Q: What surface does the binder cover on this target, a MIP18 family-like domain-containing protein from Companilactobacillus?

Target: MDKQIDVADQRAGDIMCALQSVVDPELGVDVVNLGMIYGVEIKDNVCEITMTLTHMWCPVSDYLKVAIDKAAISVEGIDRCNIKLVWEPKWTVDKMSRVARIAMNLE

Starting binder, an 83-residue minibinder: GRADYERMHRELRRVIRRARRRVRRLVRRNGGDVDAEVDRIVREAVREMRRIYRRYERRVPENLEQQFTLIVAAAKRRALAAQ

Backbone model:
Amino acid sequence: MDKQIDVADQRAGDIMCALQSVVDPELGVDVVNLGMIYGVEIKDNVCEITMTLTHMWCPVSDYLKVAIDKAAISVEGIDRCNIKLVWEPKWTVDKMSRVARIAMNLE
Amino acid sequence: GRADYERMHRELRRVIRRARRRVRRLVRRNGGDVDAEVDRIVREAVREMRRIYRRYERRVPENLEQQFTLIVAAAKRRALAAQ
């Protein structure tokens, strides 16, 4: 049996679960169901969350970063969170979960 | 530069705020049967945003209409919930 470093560390799943509690106050949908989270990587006790915004004019981007940071460090074994904001790949409605699209009447 | 970028973004955010207010008023008056009017609000706002990007000589985002449609859908949903 091959022993390998599990990049799908249990803490990554716990972080994604915690992020479901972070709601975009403009949109009323959590950042996971909005498709804003592109990746979670953990090295030692530091997580790096790669994310985007649904648009560049968002006045709540600082709020979201603080809320995401708090959610990530709430996970046992995570001391710090680095947020990497990216604009590629571009956010589109297709990145939303189907449940979120239905709730927003975008299907 | 940076000063132009910030001015452009203030103008864009103003368009967004105005569109949200129009949707809120529309829902308050007419309830949920407002899809045609909401579509018109989106088209008008997107047209105005494109003019702003052009004035500042910046590339218009390809997903602008999708982004704006989401913003307006959220405003409509919130306004309906408040009734």

A: It covers mostly loops, around target E26 and L27, T54 to W57, and K90 to T92, plus helical V93 and M104. The binder's third helix makes most of the contacts, while its first lies against W57 and E26. All structures and binding outcomes here are computational estimates, and none has been measured.

Q: The first step is binder Q66->D. What happens?

A: Computed binding goes up, and D66 enters the baseline, the best design so far. Like glutamine, aspartate rests against target T92 and V93 and hydrogen-bonds to the V93 backbone. Its short, charged side chain may suit that backbone better, though contacts shift elsewhere too: binder R77 gains a bond to the target's L27 backbone, while binder L64 and Q67 lose some interactions.

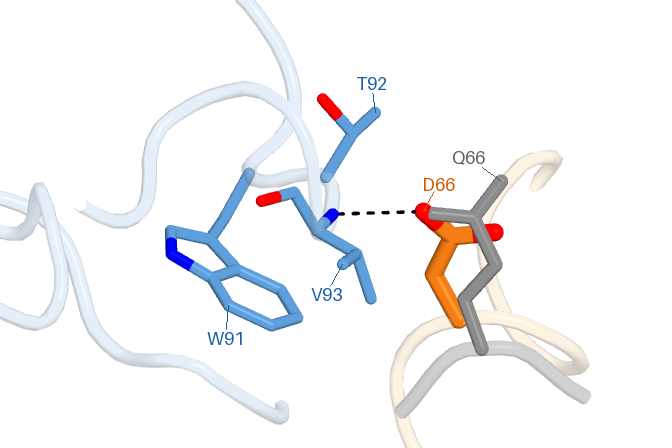
Q66->D beside target W91, T92 and V93, with the old side chain gray, the new one orange and target residues blue. Here and below, any dashes link polar atoms that lie close in one sampled model; a bond that most other predictions lack is treated as absent in the text.

Q: And R77->L, further along helix 3?

A: This is predicted to be damaging, so arginine stays. Leucine still meets target M104 but cannot make arginine's hydrogen bonds to the L27 and G28 backbone. A wholly nonpolar group may sit poorly beside that loop.

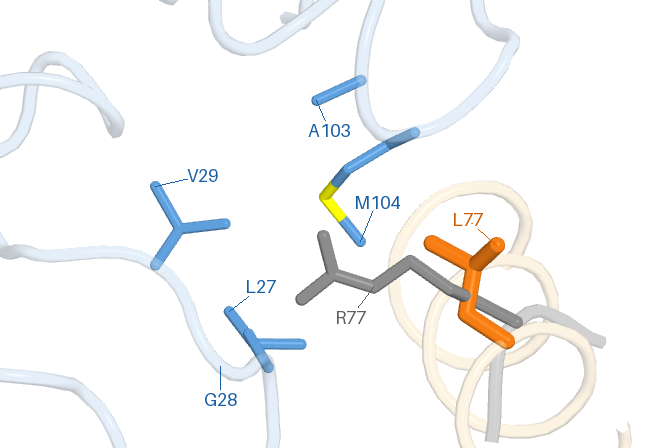
R77->L near target L27, G28 and M104.

Q: What about Y53->F, A73->G and R77->Y together?

A: The variant is far less likely to bind, by the model, and is dropped. It has no reliable pose to inspect. Glycine can loosen helix 3 where alanine meets target L106, tyrosine replaces a loop-binding arginine, and position 53 in helix 2 loses a hydroxyl near target W57. Their effects cannot be separated.

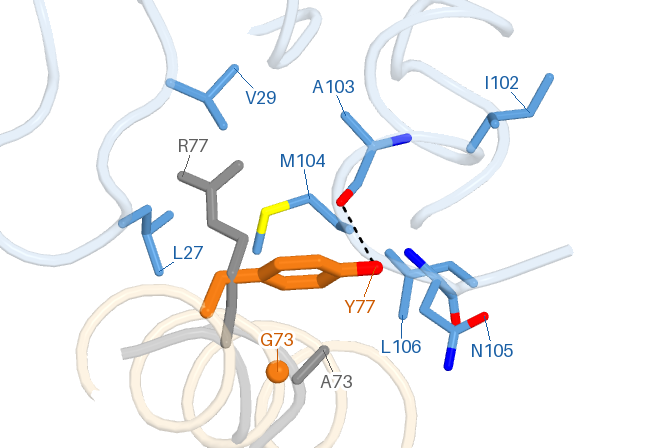
R77->Y and A73->G near target L27, M104 and L106.

Q: How does R20->S in helix 1 fare?

A: Computed binding goes down, and R20 is retained. Arginine forms a salt bridge with target E26, whereas serine, short and uncharged, makes no lasting contact. Losing the charge pair is the likely cost.

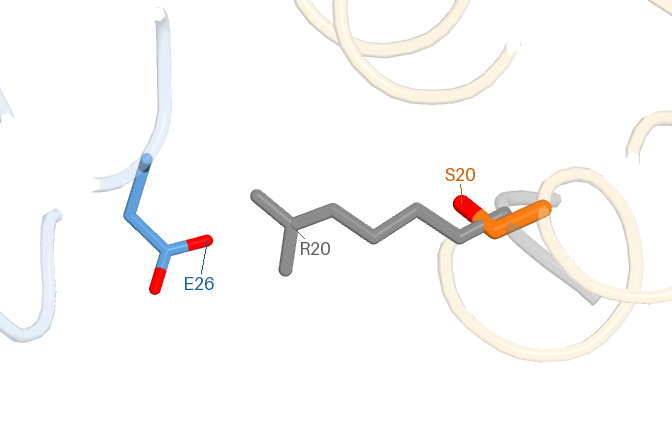
R20->S beside target E26.

Q: What does L12->W do in the same helix?

A: It is predicted to be highly advantageous and joins the baseline. Leucine touches only target W57, but tryptophan spans both H55 and W57, so its broad ring probably covers this aromatic patch more fully. Binder Y5 also gains contacts with target M56 and W57, while binder I71 draws away from H55.

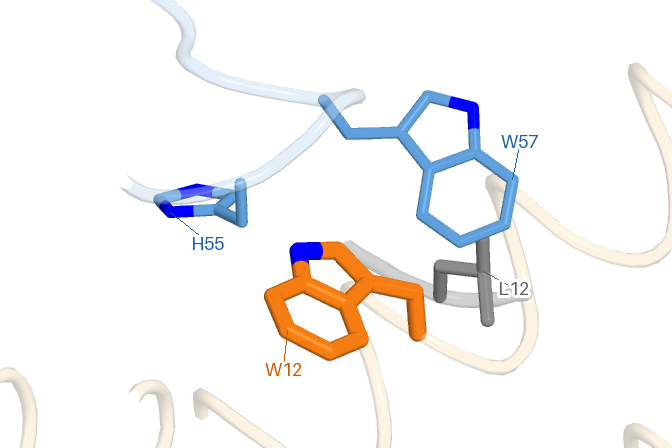
L12->W against target H55 and W57.

Q: And H9->F, one turn away?

A: The result is expected to be a weaker binder, so histidine remains. Both rings lie against target W57, and the contacts do not explain the difference.

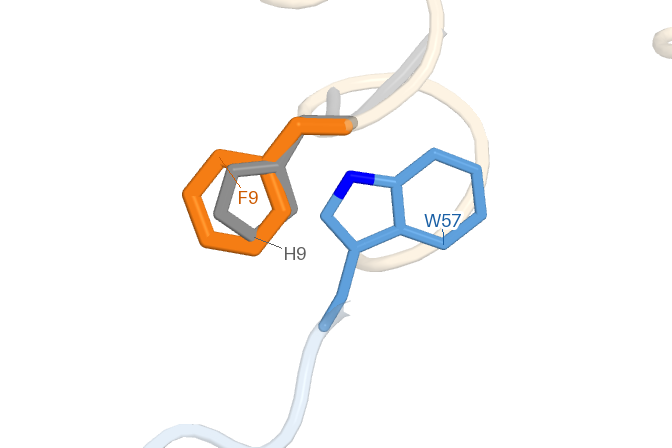
H9->F beside target W57.

Q: What follows from D66->I?

A: Computed binding falls sharply, and the substitution is rejected. The model finds no dependable pose. Isoleucine is branched and nonpolar, so it presumably cannot replace aspartate as a hydrogen-bond partner for the target's V93 backbone.

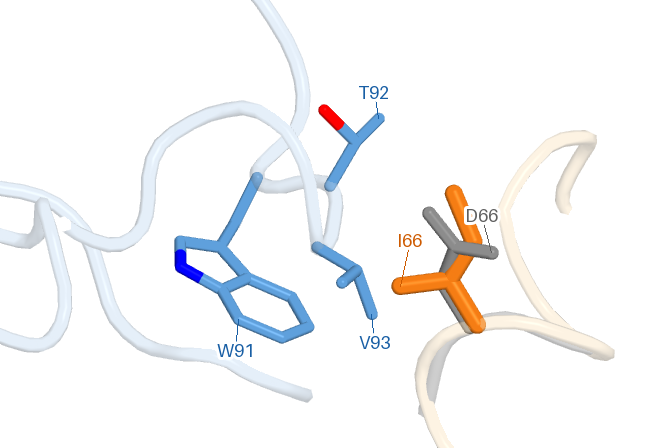
D66->I laid onto the baseline pose, near target W91, T92 and V93.

Q: The next step combines T69->M, L70->Y and A74->S in helix 3. How does it do?

A: It is predicted to be severely damaging and is set aside, with no trustworthy pose. In the baseline, binder L70 nestles among target L27, T54, W91 and M96, A74 meets L27, and T69 only grazes L106. Tyrosine may crowd that pocket and serine adds polarity beside a leucine, but no single substitution can be blamed.

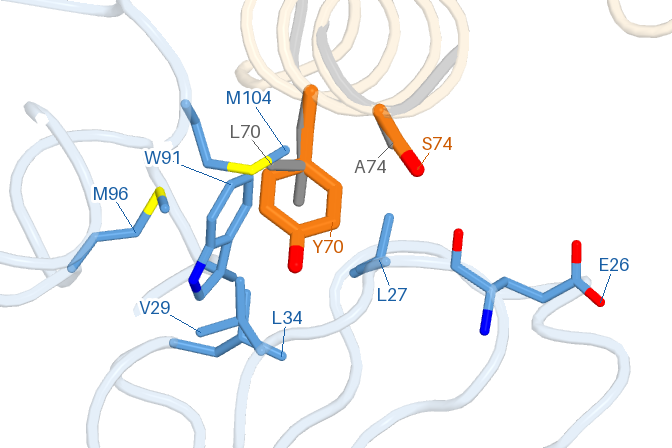
L70->Y and A74->S laid onto the baseline pose, near target L27, W91 and M96.

Q: What about K76->Y?

A: Binding is less likely, by the model, and the baseline stands. Lysine just brushes target N105, and tyrosine finds no stable partner. Binder R77 loses its bond to target G28 and binder M49 gains contact with W57, but these shifts offer no clear explanation.

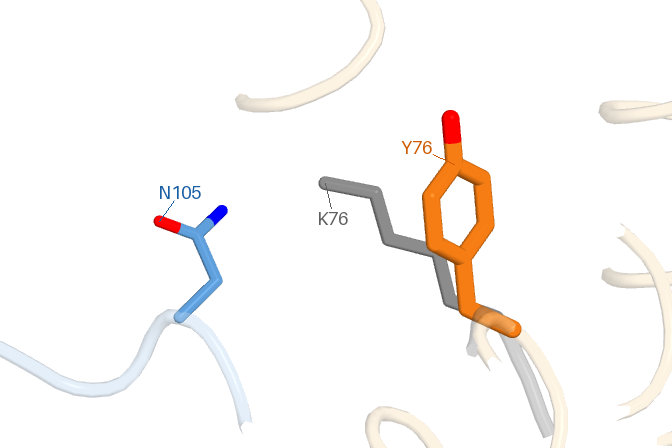
K76->Y near target N105.

Q: And N30->L, I71->L and K76->R as a set?

A: Computed binding rises, and all three are carried forward. Binder I71 hardly reaches target H55, whereas L71 fits against both H55 and E26. Position 30 in helix 1 stays clear of the target, and position 76 still only skims N105. Better packing at 71 is plausible, but this step does not isolate it.

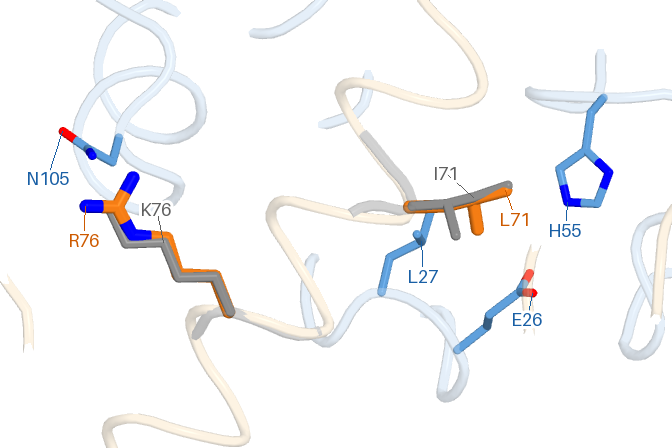
I71->L and K76->R near target E26, H55 and N105.

Q: What happens with Y5->G, early in helix 1?

A: It is predicted to be tolerated, with no real gain, so tyrosine stays. Glycine gives up packing on target M56 and W57 and a hydrogen bond to W57. Those contacts appear dispensable, which suggests that binder W12 helps mainly through its own packing.

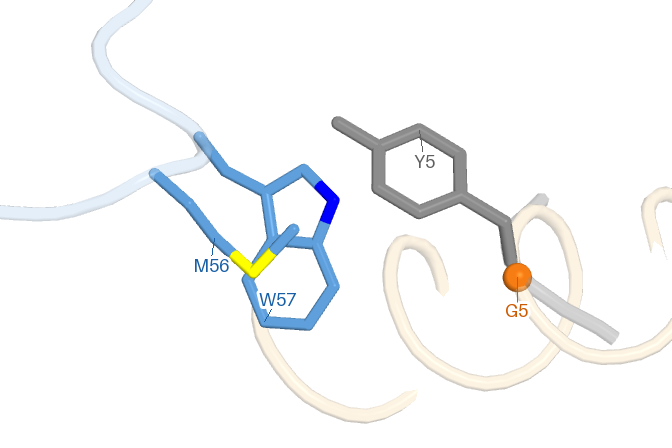
Y5->G beside target M56 and W57.

Q: How about D66->F, R77->T and R78->W?

A: This is expected to be a much weaker binder and is discarded. Phenylalanine still touches target T92 and V93, but the hydrogen bonds from binder positions 66, 77 and 78 to the backbone of V93, G28 and E26 all disappear. Threonine and tryptophan make only glancing contact. The combined loss probably matters, though each share is unknown.

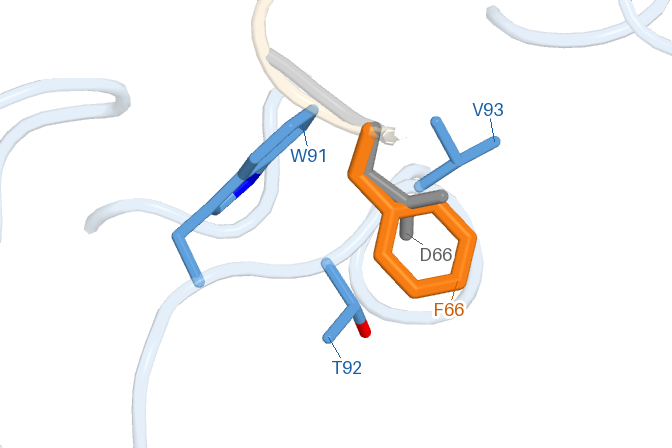
D66->F beside target W91, T92 and V93.

Q: And R77->Q alone?

A: Computed binding is about level, and the baseline keeps arginine. Glutamine holds the contact with target M104 without the G28 hydrogen bond, so that bond seems optional. Set beside the earlier leucine result, this suggests that a long, polar side chain is what suits the position.

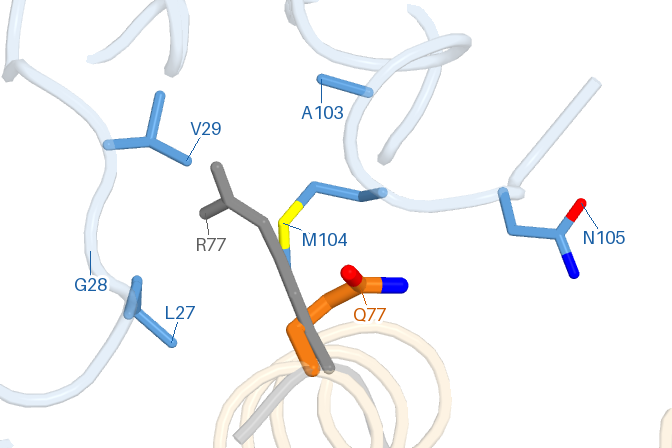
R77->Q near target G28 and M104.

Q: What do D35->E, Q67->E and A74->N do together?

A: They are predicted to be damaging and are not adopted. Binder N74 adds a bond to the target's E26 backbone and contact with M104, and binder R77 and R78 gain backbone bonds too. However, position 35 in helix 2 loses its bond to target N105, and position 67, still against H55, turns negative. Burying polar groups may cost more than the new bonds return, but the cause is unresolved.

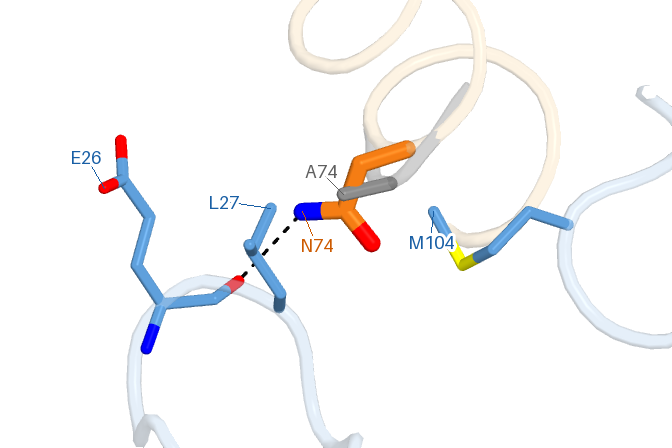
A74->N among target E26, L27 and M104.

Q: And H9->F with W12->M and E62->D?

A: Computed binding drops, so none is kept. Methionine touches target W57 but misses H55, and binder Y5 loses its packing. Binder F9 still meets W57, and loop position 62 remains marginal to target K90. Losing the large ring may hurt, although H9->F is already unfavorable alone.

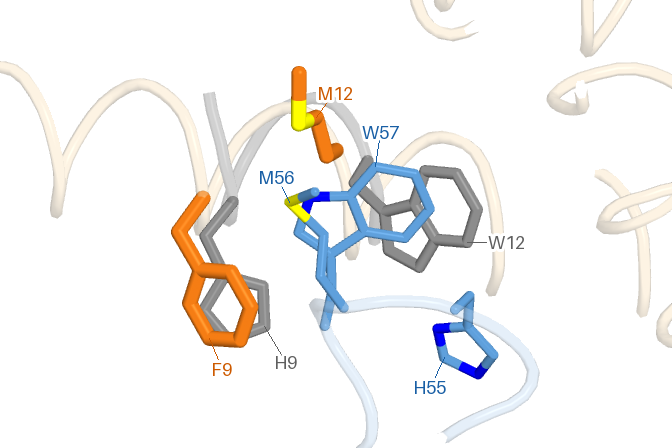
W12->M and H9->F near target H55, M56 and W57.

Q: What does D35->S change?

A: The variant is about as likely to bind, by the model, and aspartate stays. Serine gives up the hydrogen bond to target N105, which therefore seems to contribute little.

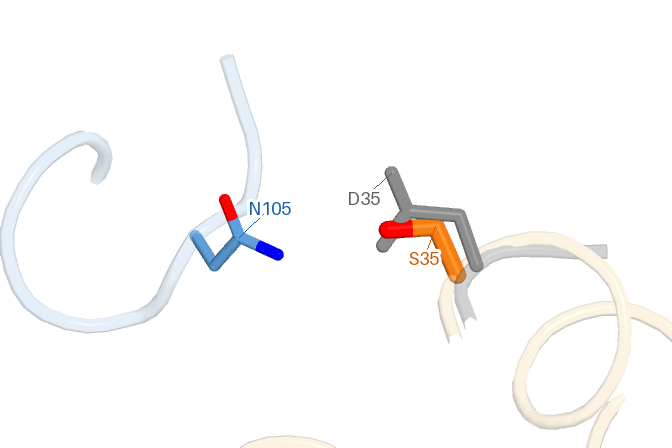
D35->S near target N105.

Q: How does L70->M fare?

A: The swap is predicted to be tolerated, without displacing leucine. Methionine keeps target L27, W91 and M96 and trades T54 for M104. A flexible hydrophobic chain of similar size apparently fills the pocket equally well.

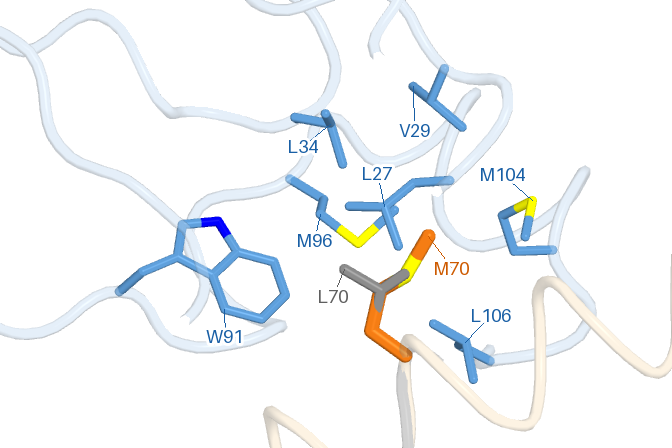
L70->M among target L27, W91, M96 and M104.

Q: And L70->Q?

A: Computed binding plunges, and leucine remains. No convincing pose emerges. Glutamine is close to methionine in size, so the likely problem is burying a polar amide in a largely hydrophobic pocket.

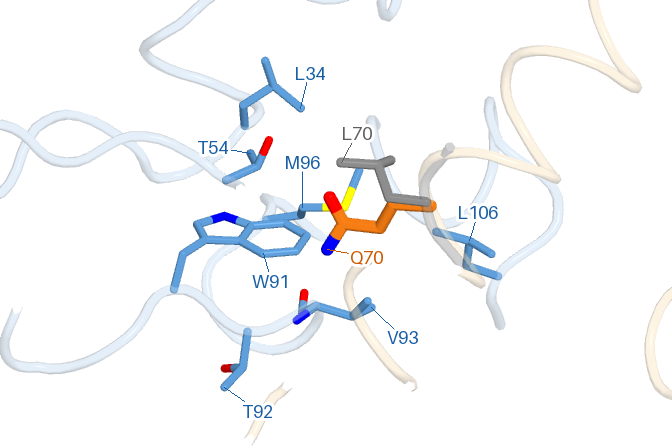
L70->Q laid onto the baseline pose, near target T54, W91 and M96.

Q: What about D66->Y?

A: It is expected to be a far weaker binder, and aspartate is retained. Tyrosine lies against target T92 and V93 but loses the backbone hydrogen bond. As with isoleucine, hydrophobic bulk seems a poor substitute for that interaction.

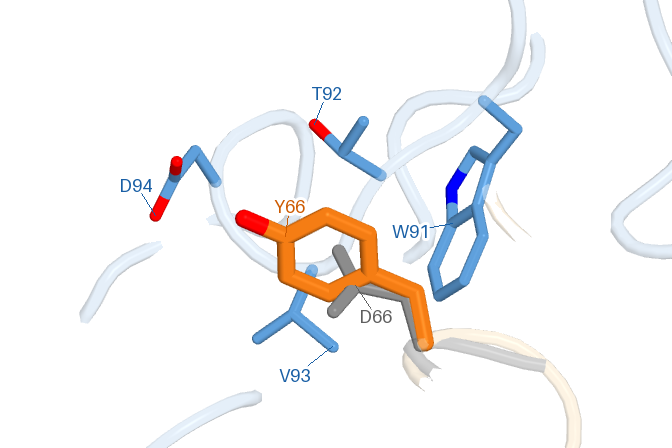
D66->Y beside target W91, T92 and V93.

Q: Which design comes out best overall?

A: The baseline carrying L12->W, N30->L, Q66->D, I71->L and K76->R. It is expected to be a much stronger binder than the start, and its interface is modelled with confidence.

Final binder: GRADYERMHREWRRVIRRARRRVRRLVRRLGGDVDAEVDRIVREAVREMRRIYRRYERRVPENLEDQFTLLVAAARRRALAAQ

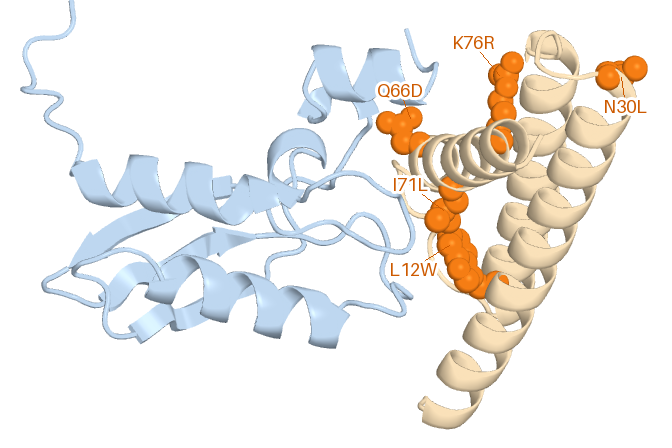
The final complex, with the target pale blue, the binder pale orange and the side chains that differ from the start as orange spheres.

Q: What does this target want from a binder?

A: The predictions favor a large aromatic at binder position 12, against target H55 and W57, and leucine or methionine at 70, in the pocket lined by L27, W91 and M96. They favor aspartate at 66 for the target's V93 backbone, arginine at 20 for E26, and a long polar residue at 77 beside M104. Leucine at 71 may help, though it appears only in combination, and binder positions 5 and 35 accept small residues.

They disfavor hydrophobic bulk at 66, a polar amide at 70, serine at 20, leucine at 77, phenylalanine at 9 and tyrosine at 76. Extra contacts alone do not ensure better computed binding, since each side chain has to match the chemistry of the surface it faces.